The starting design is a 77-residue minibinder that lays two helices against its target, an archaeal exosome protein. Helix 1 makes most of the contacts with a largely helical patch of the target, and helix 2 covers one side of that patch. Every structure described here, and every gain, loss or lack of change, is a computed estimate rather than a measurement.

Target sequence: MPLHNIRWRTVTSGVDEELVFANALEWLCGSGELVEIEHTKSYHGSDLHIVSANLEKRAMARTAVARLGSETLQDIIDGLGRHIDEETKTIHIRLRLGDLLSGKVVLGEPGEYRCLKGQIKLQVYPGDDIYSVAEKLLTTAKARAERQGWPEPPVSAGEEE

Starting design: SKEEKEEKERKELLRLLAKFLAIIYLARFAISDIEDGTEEEREEGKEFLKKALENMRKFMENDLPRMMELEEKVKAQ

Predicted structure:
Amino acid sequence: MPLHNIRWRTVTSGVDEELVFANALEWLCGSGELVEIEHTKSYHGSDLHIVSANLEKRAMARTAVARLGSETLQDIIDGLGRHIDEETKTIHIRLRLGDLLSGKVVLGEPGEYRCLKGQIKLQVYPGDDIYSVAEKLLTTAKARAERQGWPEPPVSAGEEE
Amino acid sequence: SKEEKEEKERKELLRLLAKFLAIIYLARFAISDIEDGTEEEREEGKEFLKKALENMRKFMENDLPRMMELEEKVKAQ
């Protein structure tokens, strides 16, 4: 599949918010070991808390894309033009934090607060149509998500994670 | 090793604290949507609040005892 990596990232100004985003990322990625938290300063001196997960191995990245789930993947396909940056060969995704915390994956609108930002780096060869490449990747991921029951398998009553 | 066990315990405690905070934030989002949202957002907020309350009850039943145990162990480290 024509995919280099997927990178999740958000910037927060509070320690409690960083833990909330880290919890959401752990659920989304299926592992907390991938989650990194960095404390730094903005140009203006304000504290920045960066929560990220960088899936640099292609197999892990493919799995992470499929974990978005069939419904969300179809929503990306249906609005593909809004998500593709042709210059960087990247699919840009925003996921709503509230839905993530409730166990759902829902696309956020541009400018919506408290979103997790994702970047899927595509491998596009000369002569390939980037939209065709992206649609094929997402369609394949959607089929996998349907087989696996992602973003989360059905759970018995009393189990939440 | 002892150091590996202690680090694992600290990470588990932090993960449980993160889970608790996530429940609180879901409730805060829900209340904000209910009080200040459009009609559609208010209905969404009611569902979020219901989910947050369910998650809190389960946390208190399933996770709180473990979190209290870990607090004691980490405090002793």

Along helix 1 of the binder, Leu14, Ala18 and Leu21 gather around target Leu19, while Tyr25 and Leu26 meet target Leu101. From helix 2, Phe48 and Lys51 rest on target Ser102. Each mutant is made from, and compared with, the best design so far, called the parent.

E44Q changes a helix 2 glutamate that forms a salt bridge with target Arg96 but also lies near the negative charge of target Asp99. Predicted affinity rises, and the mutant becomes the parent. Gln44 only grazes Arg96, so relieving the repulsion is probably worth more than keeping the salt bridge.

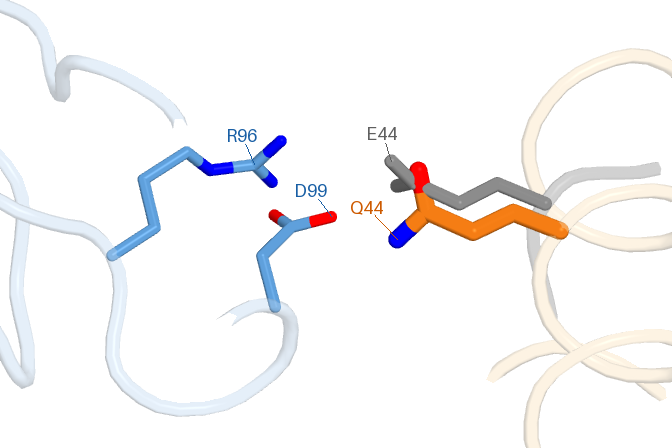
E44Q beside target Arg96 and Asp99, with the old side chain in gray, the new one in orange and target residues in blue. Dashes in these pictures mark polar contacts in a single prediction; the discussion ignores those that don't recur across predictions.

L21V shortens a helix 1 leucine that, in this parent, lies against target Asp16 and Leu19. The mutant ranks lower and is dropped. Val21 makes only faint contact with target Asp16 and Val20, and binder Arg15 stops packing against target Glu26. In this pose, valine appears too short to replace leucine.

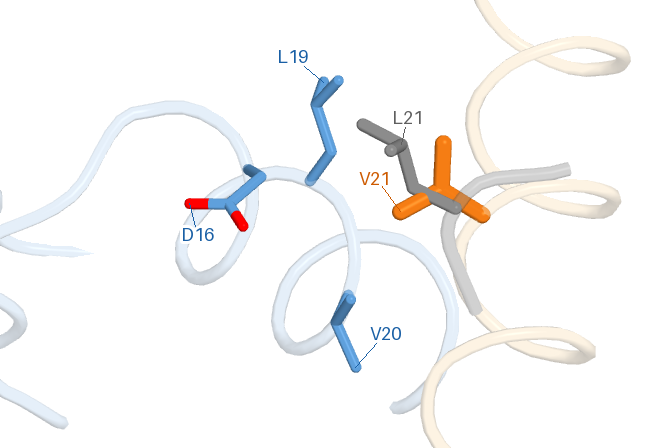
L21V with target Asp16, Leu19 and Val20.

F29L removes a helix 1 ring that contacts target Leu97, Gly98, Leu101 and Arg114. The modelled interaction gets stronger, and the substitution is kept. Leu29 hardly reaches Gly98, but the binder shifts. Its Tyr25 settles against Leu97 and Leu101, its Gln44 hydrogen-bonds to target Arg96, and both Leu21 and Tyr25 let go of target Asp16. The bulky ring may have been holding the binder out of a better arrangement.

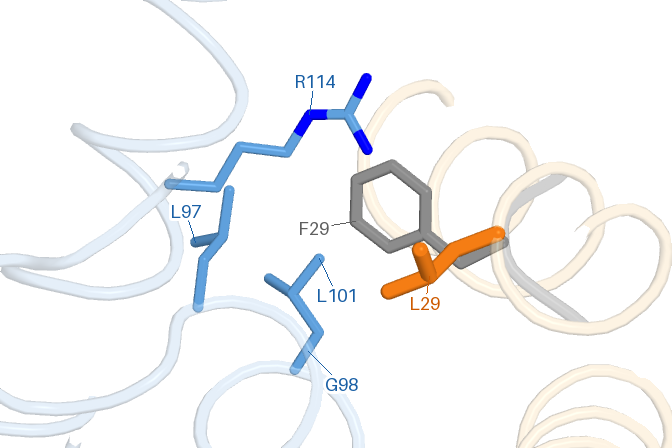
F29L with target Leu97, Gly98, Leu101 and Arg114.

K58I replaces a helix 2 lysine that has no lasting contact with the target. Predicted affinity is essentially unchanged, so the parent keeps lysine. Isoleucine finds no steady partner either, consistent with a position outside the interface.

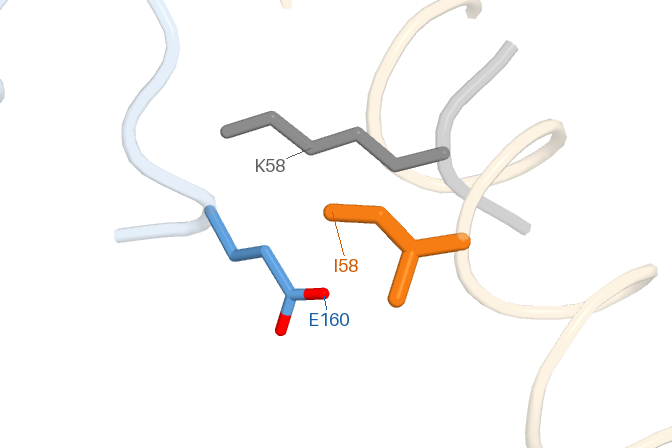
K58I with target Glu160.

F48V puts a small, branched side chain in place of the helix 2 ring that covers target Gly98, Asp99 and Ser102. This mutant comes out far behind in the prediction and is set aside. It has no reliable placement on the target. Glycine leaves the target's backbone exposed, a surface that a broad ring can probably cover much better than valine.

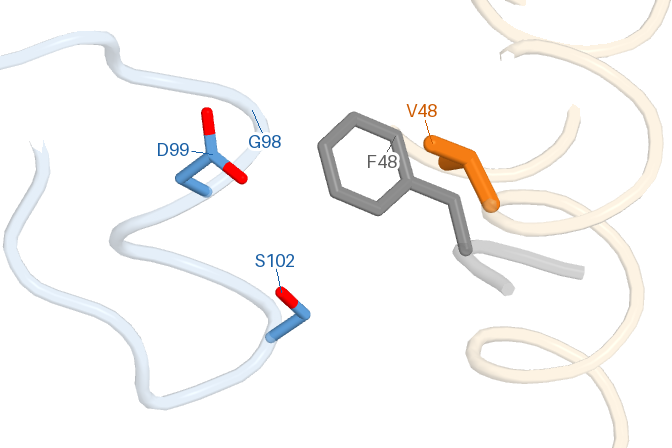
F48V with target Gly98, Asp99 and Ser102.

R15Y exchanges a helix 1 arginine, salt-bridged to target Glu26, for an aromatic residue. Predicted affinity falls sharply, and the parent stands. Tyr15 leans on Glu26, but the ring's contact apparently does not make up for the lost charge pair.

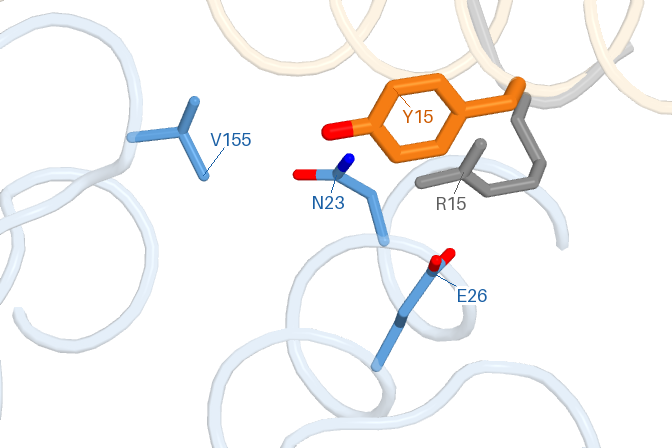
R15Y with target Asn23, Glu26 and Val155.

A22L enlarges a helix 1 alanine that sits against target Asn23. The substitution is expected to reduce affinity greatly and is rejected. No dependable bound pose emerges. The likely cause is crowding, since a helix that approaches the target this closely leaves little room for leucine.

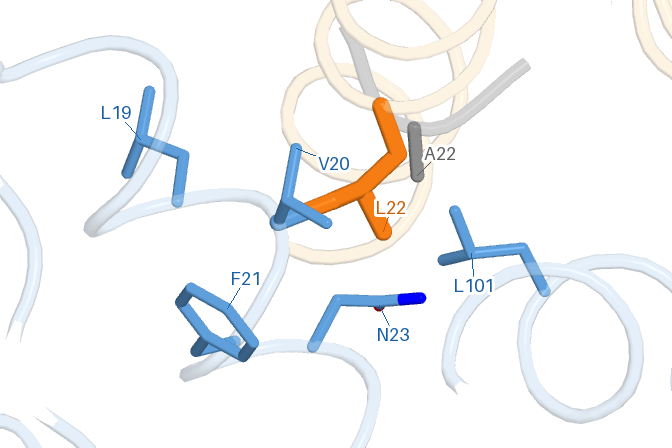
A22L with target Leu19, Val20, Phe21, Asn23 and Leu101.

R15L replaces the arginine paired with target Glu26, this time with an aliphatic side chain. The mutant ranks higher and becomes the parent. Leu15 packs against target Glu26 and Gly32, and binder Lys11 now hydrogen-bonds to the backbone of target loop residues Gly32, Glu33 and Val35. Binder Gln44 loses its hydrogen bond to target Arg96. Leucine may fit in a way that lets Lys11, one helical turn away, offer its amino group to the loop's carbonyls.

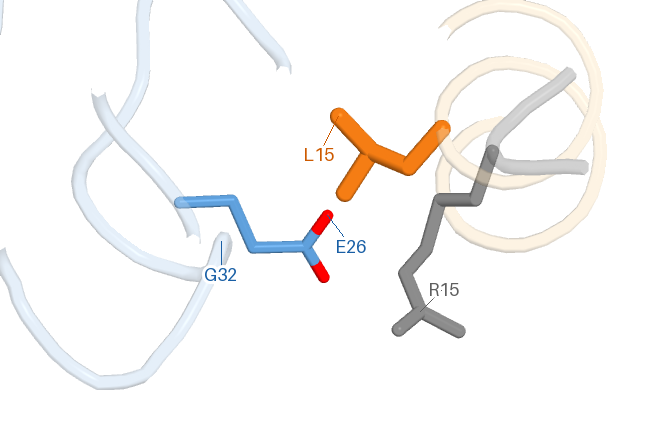
R15L with target Glu26 and Gly32.

L26F introduces a ring where a helix 1 leucine meets target Leu101 and Ser102. The modelled interaction gets much weaker, so leucine stays. The mutant cannot be placed with confidence, which suggests that the space is too tight for a larger, more rigid side chain.

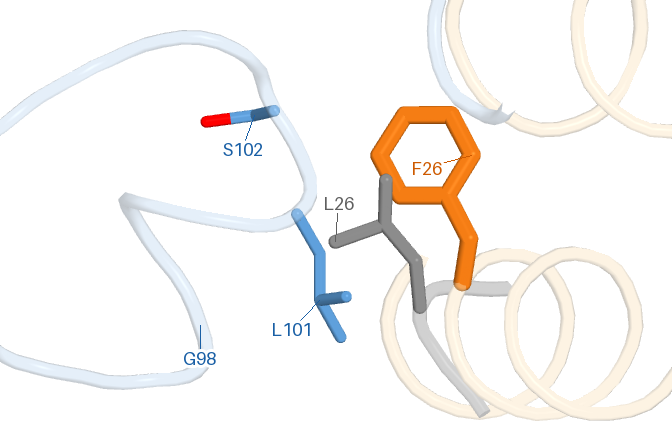
L26F with target Gly98, Leu101 and Ser102.

L29I moves the branch point of a binder side chain that only brushes target Gly98. The mutant ranks about level with the parent, and Leu29 is retained. Isoleucine touches Gly98 just as lightly, so the difference in shape probably has little to act on.

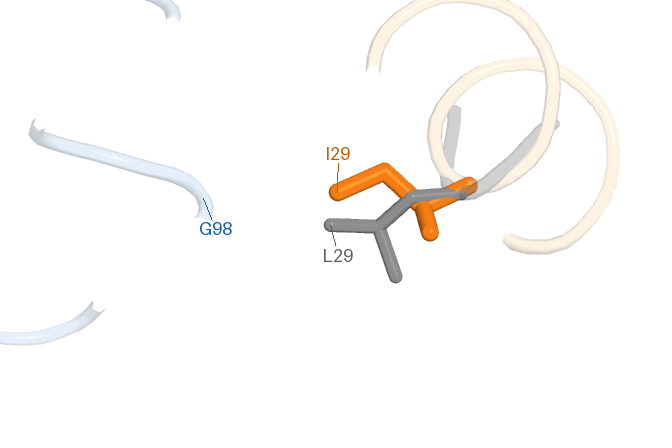
L29I with target Gly98.

Y25F removes the hydroxyl from a helix 1 tyrosine that lies on target Val20, Leu97 and Leu101 and hydrogen-bonds to target Arg114. Predicted affinity falls steeply, and tyrosine is kept. Although the ring remains, the bound pose becomes uncertain. This points to the hydroxyl, and probably its bond to Arg114, as an anchor.

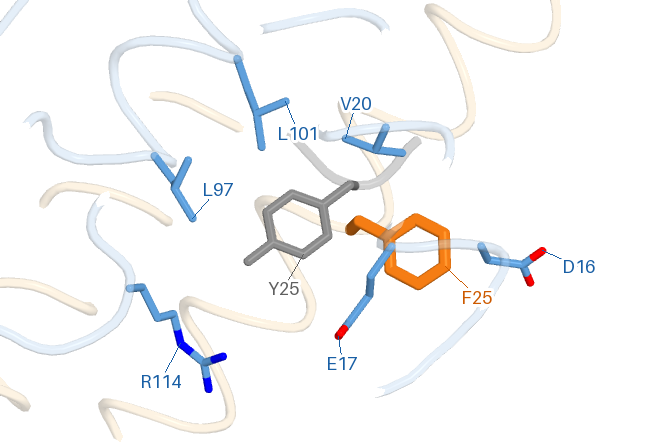
Y25F with target Asp16, Glu17, Val20, Leu97, Leu101 and Arg114.

L21V is now made in a parent carrying F29L/R15L as well as E44Q, where Leu21 contacts only target Leu19. It comes out ahead in the prediction and is carried forward. Val21 keeps the Leu19 contact, so the contacts alone do not explain the gain. Shortening may have cost more earlier, when leucine also reached target Asp16. A substitution's effect can depend on the rest of the design.

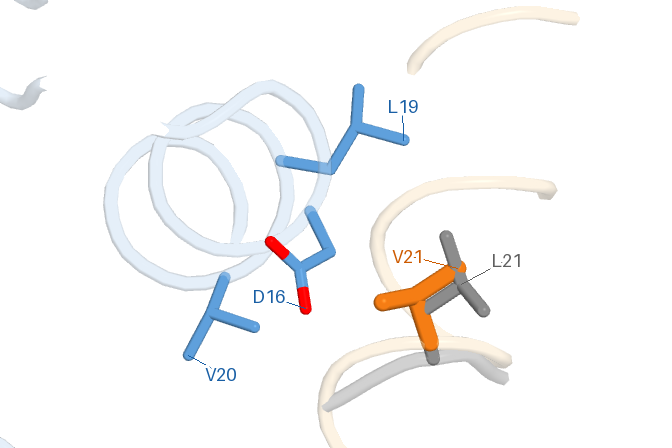
L21V in the later parent, with target Asp16, Leu19 and Val20.

L15I swaps the binder leucine lying on target Glu26 and Gly32 for its isomer. The mutant ranks far lower and is discarded. Ile15 loses Gly32 and scarcely meets Glu26. The two residues are similarly hydrophobic, so shape is the likely cause: isoleucine branches next to the backbone and carries less bulk at its tip.

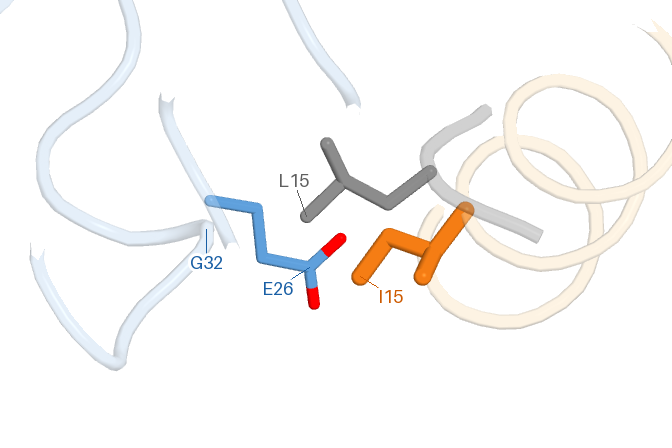
L15I with target Glu26 and Gly32.

L15Y replaces that same leucine, between target Glu26 and Gly32, with tyrosine. The modelled interaction weakens greatly, and Leu15 remains. Tyr15 holds Glu26 but not Gly32. Binder Lys11 loses its bonds to the target backbone at Glu33 and Val35, and binder Leu14 leaves target Leu19. New contacts do form, from binder Tyr25, Arg28 and Gln44 to target Glu17, Asp16 and Arg96 respectively, but they seem not to offset the ring's disturbance near the loop.

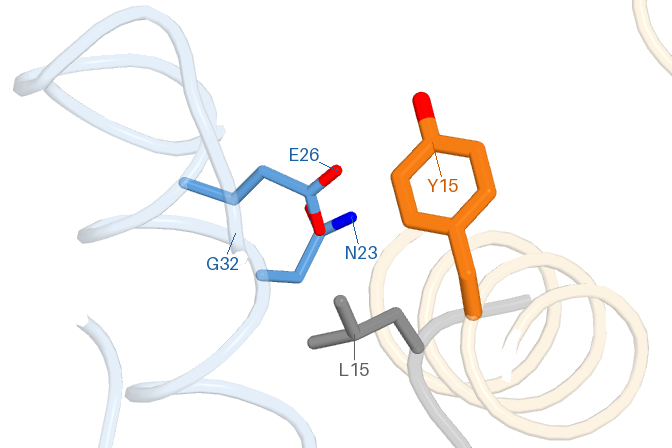
L15Y with target Asn23, Glu26 and Gly32.

F48L substitutes leucine for the binder ring over target Gly98, Asp99 and Ser102. Predicted affinity falls, and the parent is unchanged. Leu48 retains only a glancing contact with Ser102. Together with the valine result, this suggests that the site needs a broad, flat side chain as well as a hydrophobic one.

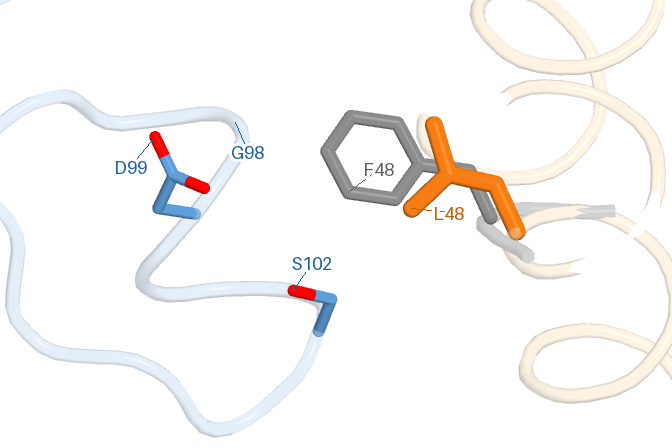
F48L with target Gly98, Asp99 and Ser102.

L26V shortens the binder leucine that contacts target Leu101 and Ser102. The mutant lands far behind in the prediction and is not kept. Val26 reaches only Leu101, and the binder moves. Its Leu14 gains target Ile37, but its Ala22 loses target Val20 and its Phe48 loses target Gly98 and Asp99. With phenylalanine also disfavored, leucine seems to have the size that seats both helices.

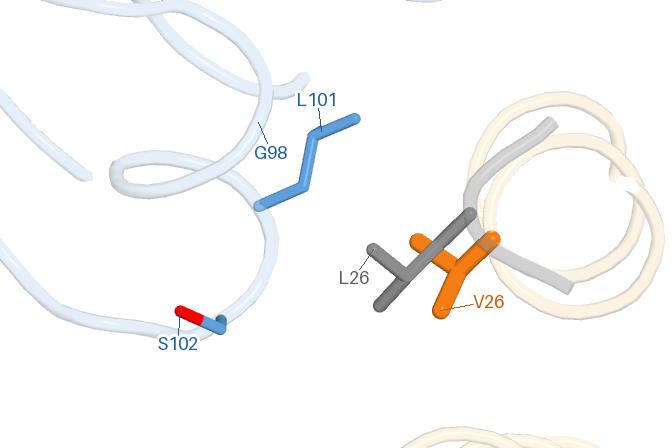
L26V with target Gly98, Leu101 and Ser102.

A18N puts an amide side chain where a helix 1 alanine touches target Leu19. It is expected to reduce affinity substantially, and alanine stays. The mutant has no well-defined bound pose. Asparagine may be too large, too polar or both for this close hydrophobic contact, and it also favors helices less than alanine does.

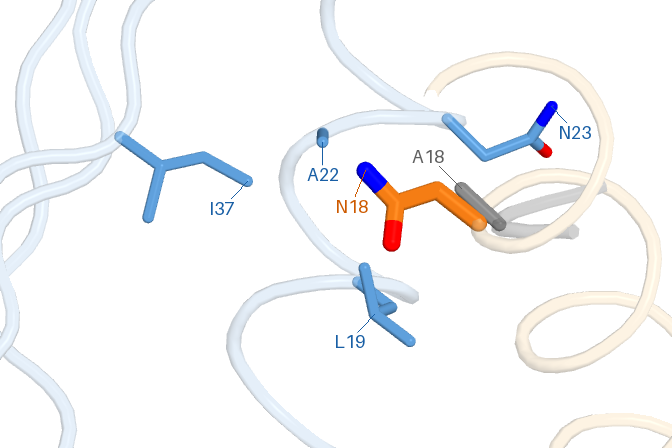
A18N laid onto the parent's pose, with the target's Leu19, Ala22, Asn23 and Ile37.

The best design overall is R15L/L21V/F29L/E44Q. It ranks far higher than the starting design, and its interface is predicted with confidence.

Final design: SKEEKEEKERKELLLLLAKFVAIIYLARLAISDIEDGTEEEREQGKEFLKKALENMRKFMENDLPRMMELEEKVKAQ

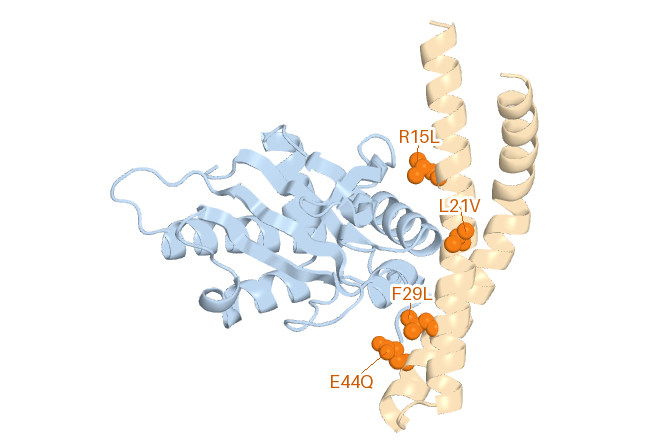
The final complex, with the target in pale blue, the binder in pale orange and the R15L/L21V/F29L/E44Q side chains as orange spheres.

Against this target, the predictions favor a closely fitted, mostly hydrophobic face supported by hydrogen bonds. On helix 1, Leu14, Ala18 and Val21 surround target Leu19, and Ala22 sits against target Val20 and Asn23. Binder position 25 favors tyrosine, with its ring on target Val20, Leu97 and Leu101 and a hydrogen bond to target Arg114. Leucine is preferred at position 26, against target Leu101 and Ser102, and at position 15, where it accompanies the bonds from Lys11 to the target's loop backbone. On helix 2, position 48 favors phenylalanine across target Gly98, Asp99 and Ser102, with Lys51 alongside.

The predictions argue against enlarging binder Ala18 or Ala22, removing the Tyr25 hydroxyl, resizing Leu26, shrinking Phe48, or placing isoleucine or tyrosine at position 15. They also prefer an aliphatic residue to phenylalanine at position 29, and a neutral amide to a negative charge at position 44, near target Asp99. Valine at position 21 is favored only in the later background, so that preference should not be assumed for another pose.